One phenylalanine stood out on this target, an S-protein homolog from Rhododendron. It sat on a strand, and in the starting model the framework and CDR2 of a 115-residue nanobody closed around its ring.

Target sequence: MSYHTNHVLLLALTLMAMHQSPVAKSVTLAIGSVFIFNQVPGPLNIHCQSDHKDFGPRTLPPFDVLEWNVSIVIGKTEVYSCDMSSGNLHGRFDLFDSRTDWNTERCGIKNFDCSWKVAEDGVFLFSAKKGDYVVQYPWSK

Starting nanobody: QVQLVESGGGLVQAGGSLRLSCAASGFEYPPIIAAWYRQAPGKEREWVAAIDVKSGSTKYADSVKGRFTISRDNAKNTVYLQMNSLKPEDTAVYYCYVLGARLYWGQGTQVTVSA

Co-folded model of the target and the binder:
Amino acid sequence: MSYHTNHVLLLALTLMAMHQSPVAKSVTLAIGSVFIFNQVPGPLNIHCQSDHKDFGPRTLPPFDVLEWNVSIVIGKTEVYSCDMSSGNLHGRFDLFDSRTDWNTERCGIKNFDCSWKVAEDGVFLFSAKKGDYVVQYPWSK
Amino acid sequence: QVQLVESGGGLVQAGGSLRLSCAASGFEYPPIIAAWYRQAPGKEREWVAAIDVKSGSTKYADSVKGRFTISRDNAKNTVYLQMNSLKPEDTAVYYCYVLGARLYWGQGTQVTVSA
């Protein structure tokens, strides 16, 4: 085979390796999930969004769940805020913040899951430290 | 690794009974709520029953209230759904799910109620 064929193939492989370099692309540190479990004894109207994603309004029946994946990316901040209402209960809450929620303070390190329980007496987050759901937000007045 | 294993489904005539079981293992933290969903072909999933694992308090969907009973055996880490007075409209795949450190669910068990 000619010299030019081997040179072109080697150059193409080199360019592919350079394209796979992380210099030009985001680096993902972790992947996890946000879970929102409805424990209000009626339907929960919920609308979650960030600057980059809008899940649209939804209605969760009692004991139903809303779930999505989240990523921790070097140099990127993402905050998911959710508007919620059920009967007279209402509020807007930050349920994921990429700056803080990937550590042990709000979401578990091992699984990196932010598991929320929405109840009549507040919005609760699972705490690995306590081994239980702990209120993070009261409903708005 | 959390595992939820459902069993007890099958074919039954209308008016009959079945008892579903959901055996749970592998939890690092105790579960706090256990529940059953069902989904019939071409329909949205429907919550059926829930139990607070600590208090034993139960809740039921209106469509099954008075006919179904959810219970638990904490020593066996097992949740049960006793289904009495079964109707053809109860035909569905029944899924166990558990809220612990996160939500977990099983693969489902088929319940078919013939007229």

That residue was the target's Phe63, flanked by the binder's Trp47, Ala50 and Lys59. The binder's CDR3 lay across more aromatic rings, the target's Phe35, Phe37, Phe126 and Tyr133. Numbering is sequential along each chain and follows no antibody scheme.

All structures and binding effects here were computed, not measured, and may be mistaken. Each mutant was built on and compared with the parent, the best design up to that point.

## Mutant 1: positions 33 and 99

For p.Ile33Asn/p.Leu99Ala, the predicted verdict was a large loss. Ile33 had rested against the target's Phe37 and Gln39, whereas Asn only hydrogen-bonded to Gln39. Ala99 still touched target Phe37 but lacked leucine's reach to Lys117 and Tyr133. Together, the substitutions probably left too much greasy surface uncovered.

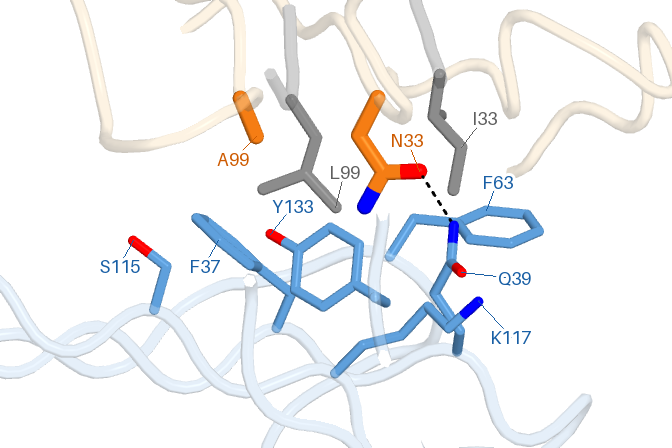
p.Ile33Asn/p.Leu99Ala near target Phe37, Gln39, Lys117 and Tyr133, with old side chains gray, new ones orange and target residues blue. Throughout, dashed lines are the polar contacts of just the one model drawn; only those that persist from model to model count as bonds in the text.

## Mutant 2: positions 32 and 103

With p.Ile32Val/p.Leu103Pro in place, the parent was predicted to be outperformed. Val32 kept isoleucine's contact with target Tyr133, while Pro103 touched only Phe35 of the target's Phe35, Phe37 and Val65 patch. Elsewhere, binder Ile33 left target Gln39, and binder Lys54 gained a salt bridge to target Asp132. That bridge, or a CDR3 stiffened by proline, may have outweighed the lost packing. This mutant became the parent.

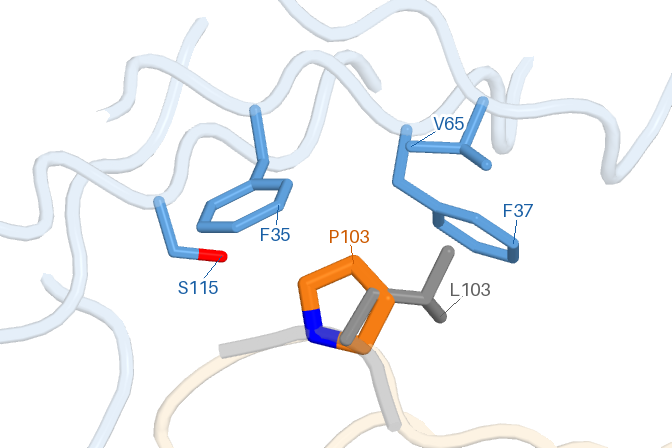
p.Leu103Pro beside target Phe35, Phe37 and Val65.

## Mutant 3: positions 100 to 102

According to the model, p.Gly100Tyr/p.Ala101Ser/p.Arg102Asn probably left the nanobody binding far less tightly. No reliable complex emerged. In the parent, Gly100's backbone had hydrogen-bonded to target Tyr133, while Ala101 and Arg102 touched target Phe126 and Phe35. Glycine permits backbone shapes that tyrosine resists, which may have mattered here.

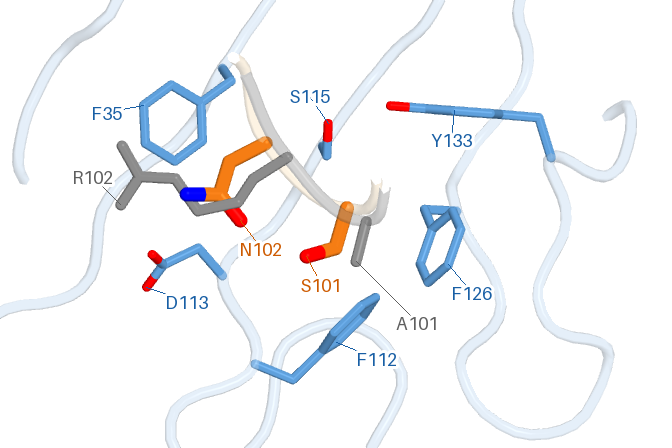
p.Ala101Ser/p.Arg102Asn near target Phe35 and Phe126.

## Mutant 4: positions 29, 33, 97 and 103

The p.Tyr29Glu/p.Ile33Leu/p.Tyr97Trp/p.Pro103Asp mutant seemed to have a much lower predicted affinity than the parent. Its placement was too uncertain to read contacts from. Tyr29 had covered the target's Phe126, Ala128 and Gly131, Ile33 and Tyr97 its Phe37, and Pro103 its Phe35. Bringing acidic groups to such nonpolar surfaces was plausibly costly.

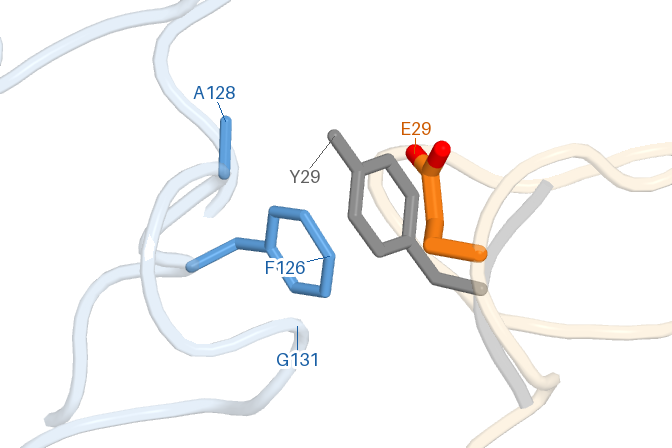
p.Tyr29Glu beside target Phe126, Ala128 and Gly131.

## Mutant 5: positions 34, 99 and 101

Computed binding after p.Ala34Met/p.Leu99Phe/p.Ala101Leu was better than the parent's. Phe99 stayed on target Phe37 and traded Lys117 and Tyr133 for Val65. Leu101 kept alanine's contact with target Phe126 and added a backbone hydrogen bond to Ser115. Position 34 had no consistent partner before or after.

Binder Ile33 also reached target Phe63, and binder Asp52 bonded to target Gln39, although binder Tyr29 and Tyr97 slipped off target Ala128 and Phe37, respectively. The larger hydrophobic side chains may have seated CDR3 more snugly. All three substitutions were carried forward.

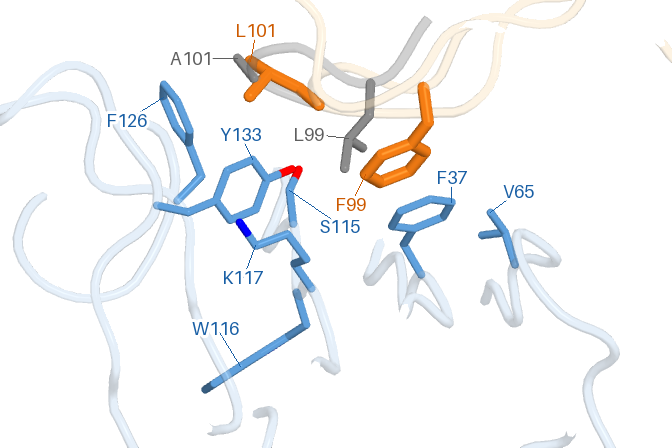
p.Leu99Phe/p.Ala101Leu among target Phe37, Val65, Ser115 and Phe126.

## Mutant 6: positions 33, 52, 102 and 103

Set against the parent, p.Ile33Val/p.Asp52Asn/p.Arg102Tyr/p.Pro103Gly was predicted to be far weaker. The model found no dependable binding arrangement. The substitutions affected Ile33's contacts with target Phe37 and Phe63, Asp52's bond to target Gln39, and the cover that Arg102 and Pro103 gave target Phe35. Glycine might have loosened CDR3, but no single cause could be separated out.

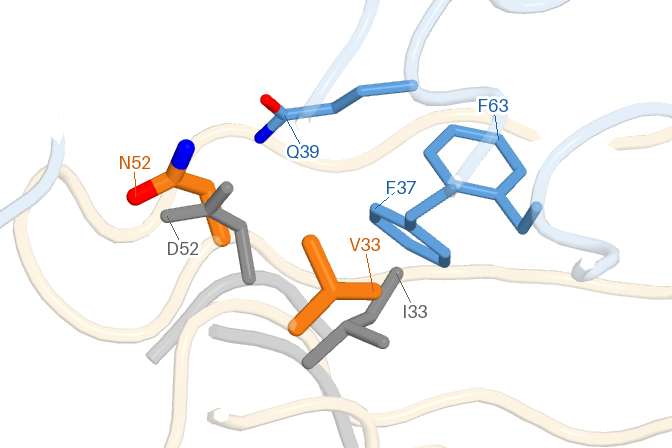
p.Ile33Val/p.Asp52Asn near target Phe37, Gln39 and Phe63.

## Mutant 7: positions 33 and 101

The computed verdict on p.Ile33Arg/p.Leu101Phe was a heavy loss. Again the docking was unresolved. Arginine put a long, charged side chain where Ile33 had met target Phe37 and Phe63, and a rigid ring replaced Leu101 beside target Ser115 and Phe126. Either could have crowded the interface.

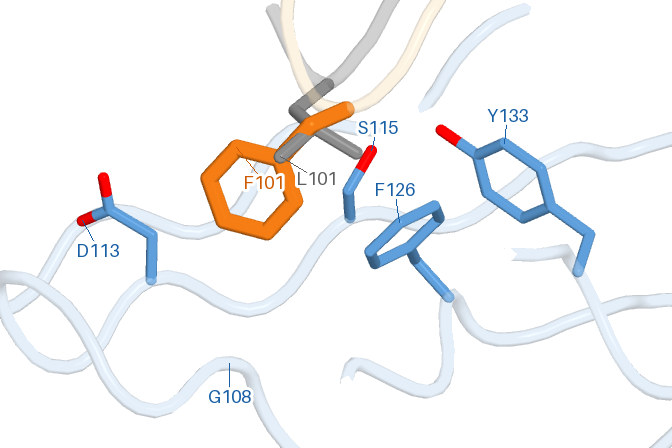
p.Leu101Phe near target Ser115 and Phe126.

## Mutant 8: positions 33, 97 and 99

Had p.Ile33Phe/p.Tyr97Asn/p.Phe99Leu gone ahead, the parent would have remained much the better binder, by prediction. Phe33 kept target Phe37 and reached Gln39 and Lys117, but left Phe63. Asn97 lost tyrosine's hydrogen bond to the target's Phe63 backbone, and Leu99 lost target Val65. The nanobody shifted, also breaking the bond from its Asp52 to target Gln39. The new contacts apparently could not make up for those given up.

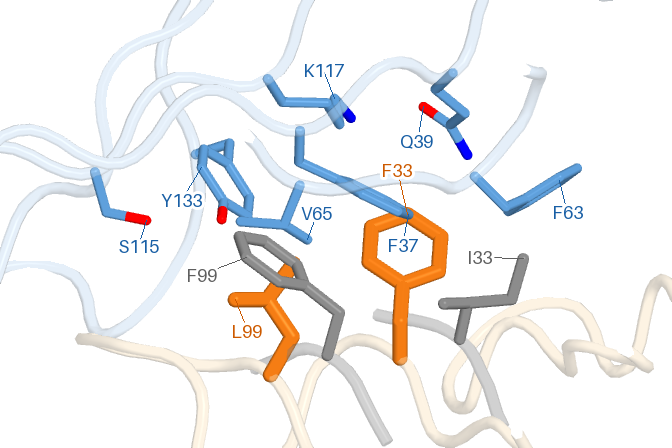
p.Ile33Phe/p.Phe99Leu among target Phe37, Gln39, Phe63 and Val65.

## Mutant 9: positions 33, 50, 100 and 101

In the model, p.Ile33Thr/p.Ala50Leu/p.Gly100Asn/p.Leu101Gly probably loosened binding greatly. Leu50 still touched target Phe63, but Thr33 retained only Phe37. Asn100 lost the backbone bond to target Tyr133 and merely grazed Phe126, while Gly101 kept the bond to target Ser115 with no side chain to cover Phe126. Binder Asp52 and Tyr97 lost their hydrogen bonds too. A salt bridge from binder Arg102 to target Asp113 seemed poor compensation.

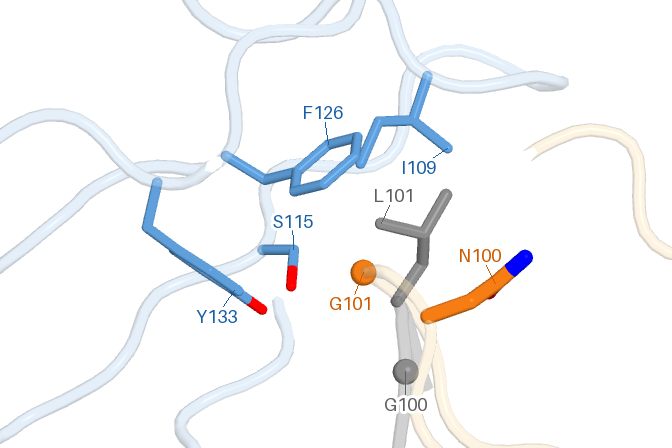
p.Leu101Gly/p.Gly100Asn near target Ser115, Phe126 and Tyr133.

## Mutant 10: positions 99 and 101

The modelled affinity of p.Phe99His/p.Leu101Ile appeared far below the parent's. His99 kept target Phe37 but lost Val65, Ile101 reproduced leucine's contacts, and binder Trp47 gained target Pro62. Histidine's smaller, polar ring may have suited this greasy spot poorly, though the contacts hardly explained so large a drop.

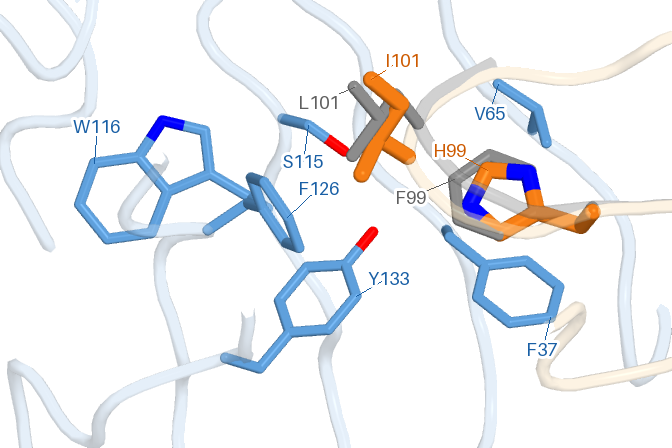
p.Leu101Ile/p.Phe99His near target Phe37, Val65, Ser115 and Phe126.

## Mutant 11: positions 30, 33, 55 and 59

Binding after p.Pro30Glu/p.Ile33Val/p.Ser55Thr/p.Lys59Arg was predicted to be better than the parent's. Lys59 had simply leaned on target Phe63. Arg59 did the same, but also lay against Pro41 and hydrogen-bonded to the backbone of Val40 and Pro41 in a target loop. Arginine's broad guanidinium group suits backbone carbonyls, making it the likeliest contributor, though it was not tested alone.

Val33 preserved isoleucine's contacts, positions 30 and 55 had no lasting partners, and binder Trp47 picked up target Pro62. This mutant became the parent.

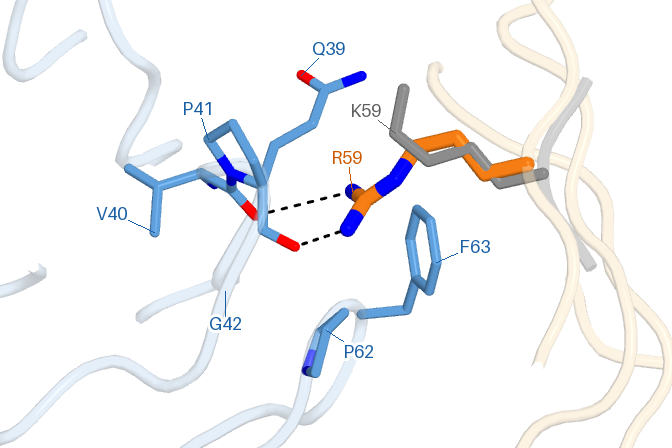
p.Lys59Arg beside target Val40, Pro41 and Phe63.

## Mutant 12: positions 52 and 99

Next to the parent, p.Asp52Asn/p.Phe99Leu came out far weaker in the prediction. The complex could not be placed with any certainty. Asp52 had bonded to target Gln39, and Phe99 had spanned target Phe37 and Val65. Leucine had served at 99 in earlier parents, so the drop may have reflected the remodelled surroundings or the missing charge at 52.

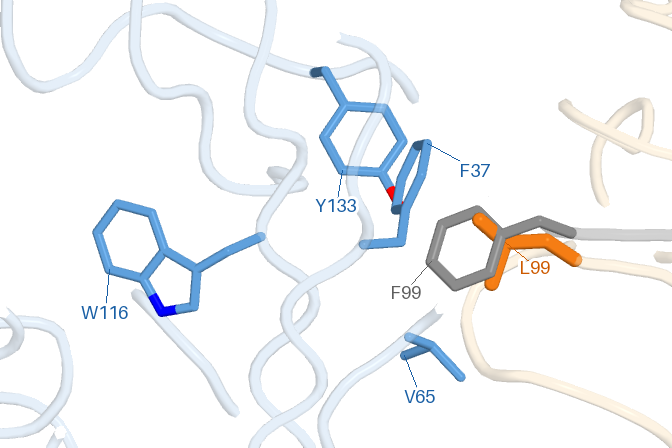
p.Phe99Leu near target Phe37 and Val65.

## Mutant 13: positions 32, 97 and 100

For p.Val32Met/p.Tyr97Val/p.Gly100Lys, the model's verdict was a steep loss. Met32 extended beyond target Tyr133 to Phe37, Gln39 and Lys117. However, Val97 could not supply tyrosine's hydrogen bond to the target's Phe63 backbone, and Lys100 gave up the bond to target Tyr133, only brushing Phe126. Extra nonpolar contact apparently did not replace those anchors.

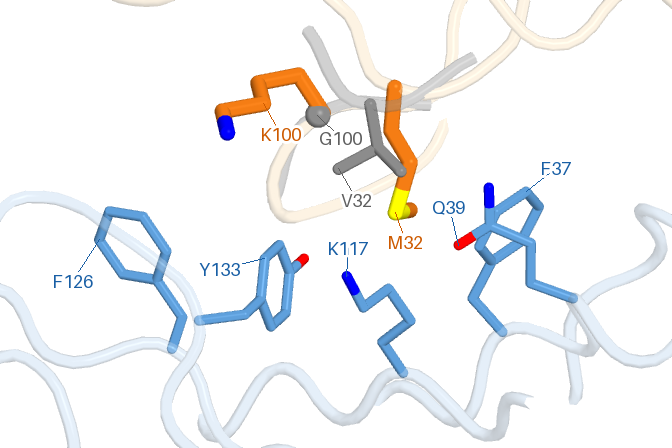
p.Val32Met/p.Gly100Lys among target Phe37, Gln39, Lys117, Phe126 and Tyr133.

## Mutant 14: positions 52 and 103

If p.Asp52Gln/p.Pro103Met were adopted, the parent was expected to stay well ahead as a binder. Gln52 maintained the bond to target Gln39, while Met103 held target Val65 but left Phe35. Binder Tyr37, Trp47 and Arg59 lost their links to target Asp64, Pro62 and Val40, respectively. The longer side chains may have nudged the whole interface.

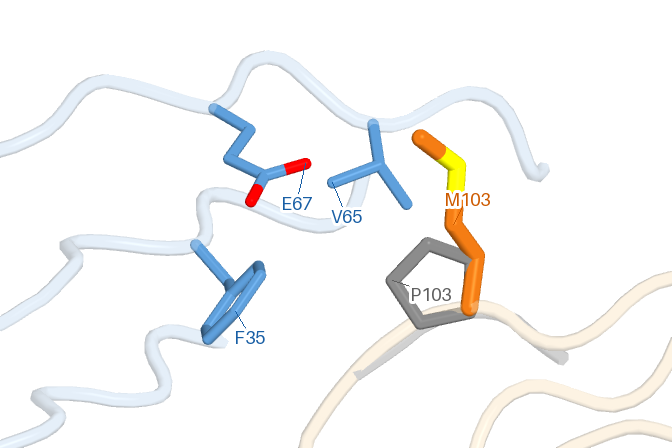
p.Pro103Met beside target Phe35 and Val65.

## Mutant 15: positions 29, 54, 99 and 100

Going by the prediction, p.Tyr29Arg/p.Lys54Arg/p.Phe99Leu/p.Gly100Ser probably left a much looser binder. No trustworthy structure showed the new contacts. Arg54 could in principle have kept lysine's salt bridge to target Asp132. Likelier liabilities were the removal of rings from target Phe126 (Tyr29) and Phe37 (Phe99), and of the glycine bonded to target Tyr133.

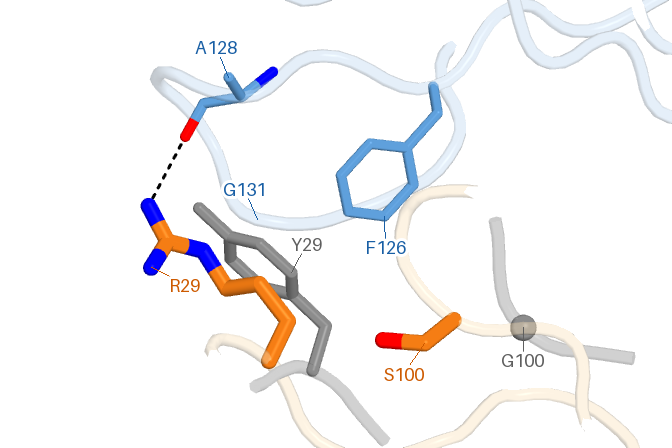
p.Tyr29Arg/p.Gly100Ser near target Phe126, Ala128 and Gly131.

## Mutant 16: positions 59, 99, 101 and 102

The computed affinity of p.Arg59Gly/p.Phe99Tyr/p.Leu101Met/p.Arg102Lys seemed lower than the parent's. Tyr99, Met101 and Lys102 preserved their predecessors' contacts, and Tyr99 added a hydrogen bond to the target's Trp116 backbone. Gly59, however, surrendered all of arginine's hold on target Val40, Pro41 and Phe63, and binder Tyr37 and Trp47 lost target Asp64 and Pro62. Those losses plausibly outweighed the added bond.

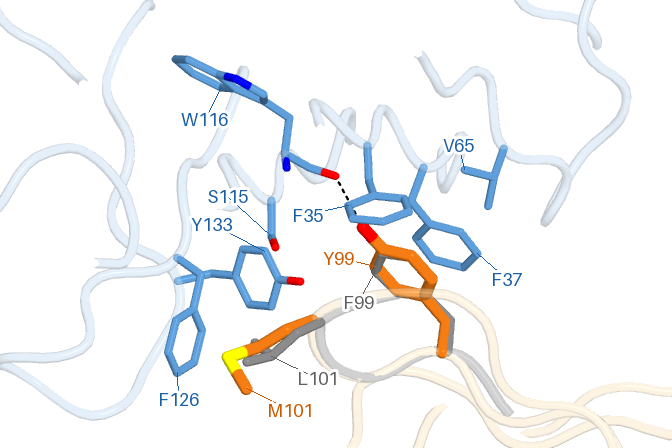
p.Phe99Tyr/p.Leu101Met among target Phe37, Val65, Trp116 and Phe126.

## The resulting design

The best design was mutant 11, which also carried the substitutions of mutants 2 and 5. It was predicted to bind far better than the starting nanobody, with a confidently modelled interface.

Final sequence: QVQLVESGGGLVQAGGSLRLSCAASGFEYEPVVMAWYRQAPGKEREWVAAIDVKTGSTRYADSVKGRFTISRDNAKNTVYLQMNSLKPEDTAVYYCYVFGLRPYWGQGTQVTVSA

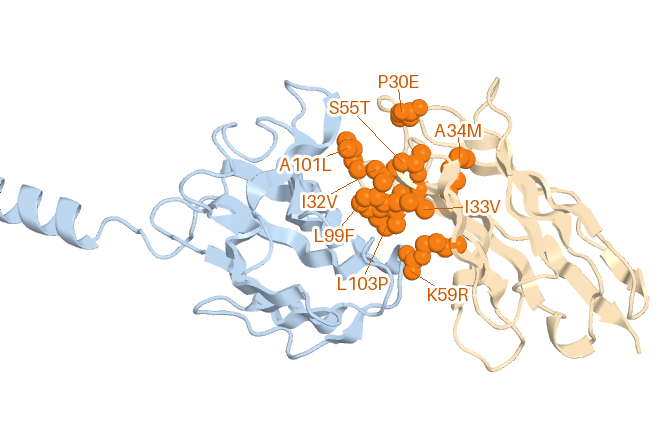
The whole final complex, with the target pale blue, the binder pale orange and side chains that differ from the start as orange spheres.

## What this target wants

Because substitutions always came in groups, the preferences at single positions remained inferences. The predictions favored hydrophobic cover for the target's aromatic rings: binder Phe99 across Phe37 and Val65, Leu101 and Tyr29 on Phe126, Pro103 on Phe35, and compact valines at 32 on Tyr133 and at 33 between Phe37 and Phe63.

Around that core, they favored well-placed polar anchors. Binder Arg59 and Tyr97 held the target's backbone near Pro41 and Phe63, while Asp52 met target Gln39, Lys54 met Asp132, and Tyr37 met Asp64. The backbones of binder Gly100 and Leu101 bonded to target Tyr133 and Ser115.

The predictions disfavored combinations that put polar or bulky residues at binder position 33, charge at 29, a smaller side chain at 99 or any side chain at 100, as well as those replacing Asp52, Tyr97 or Pro103.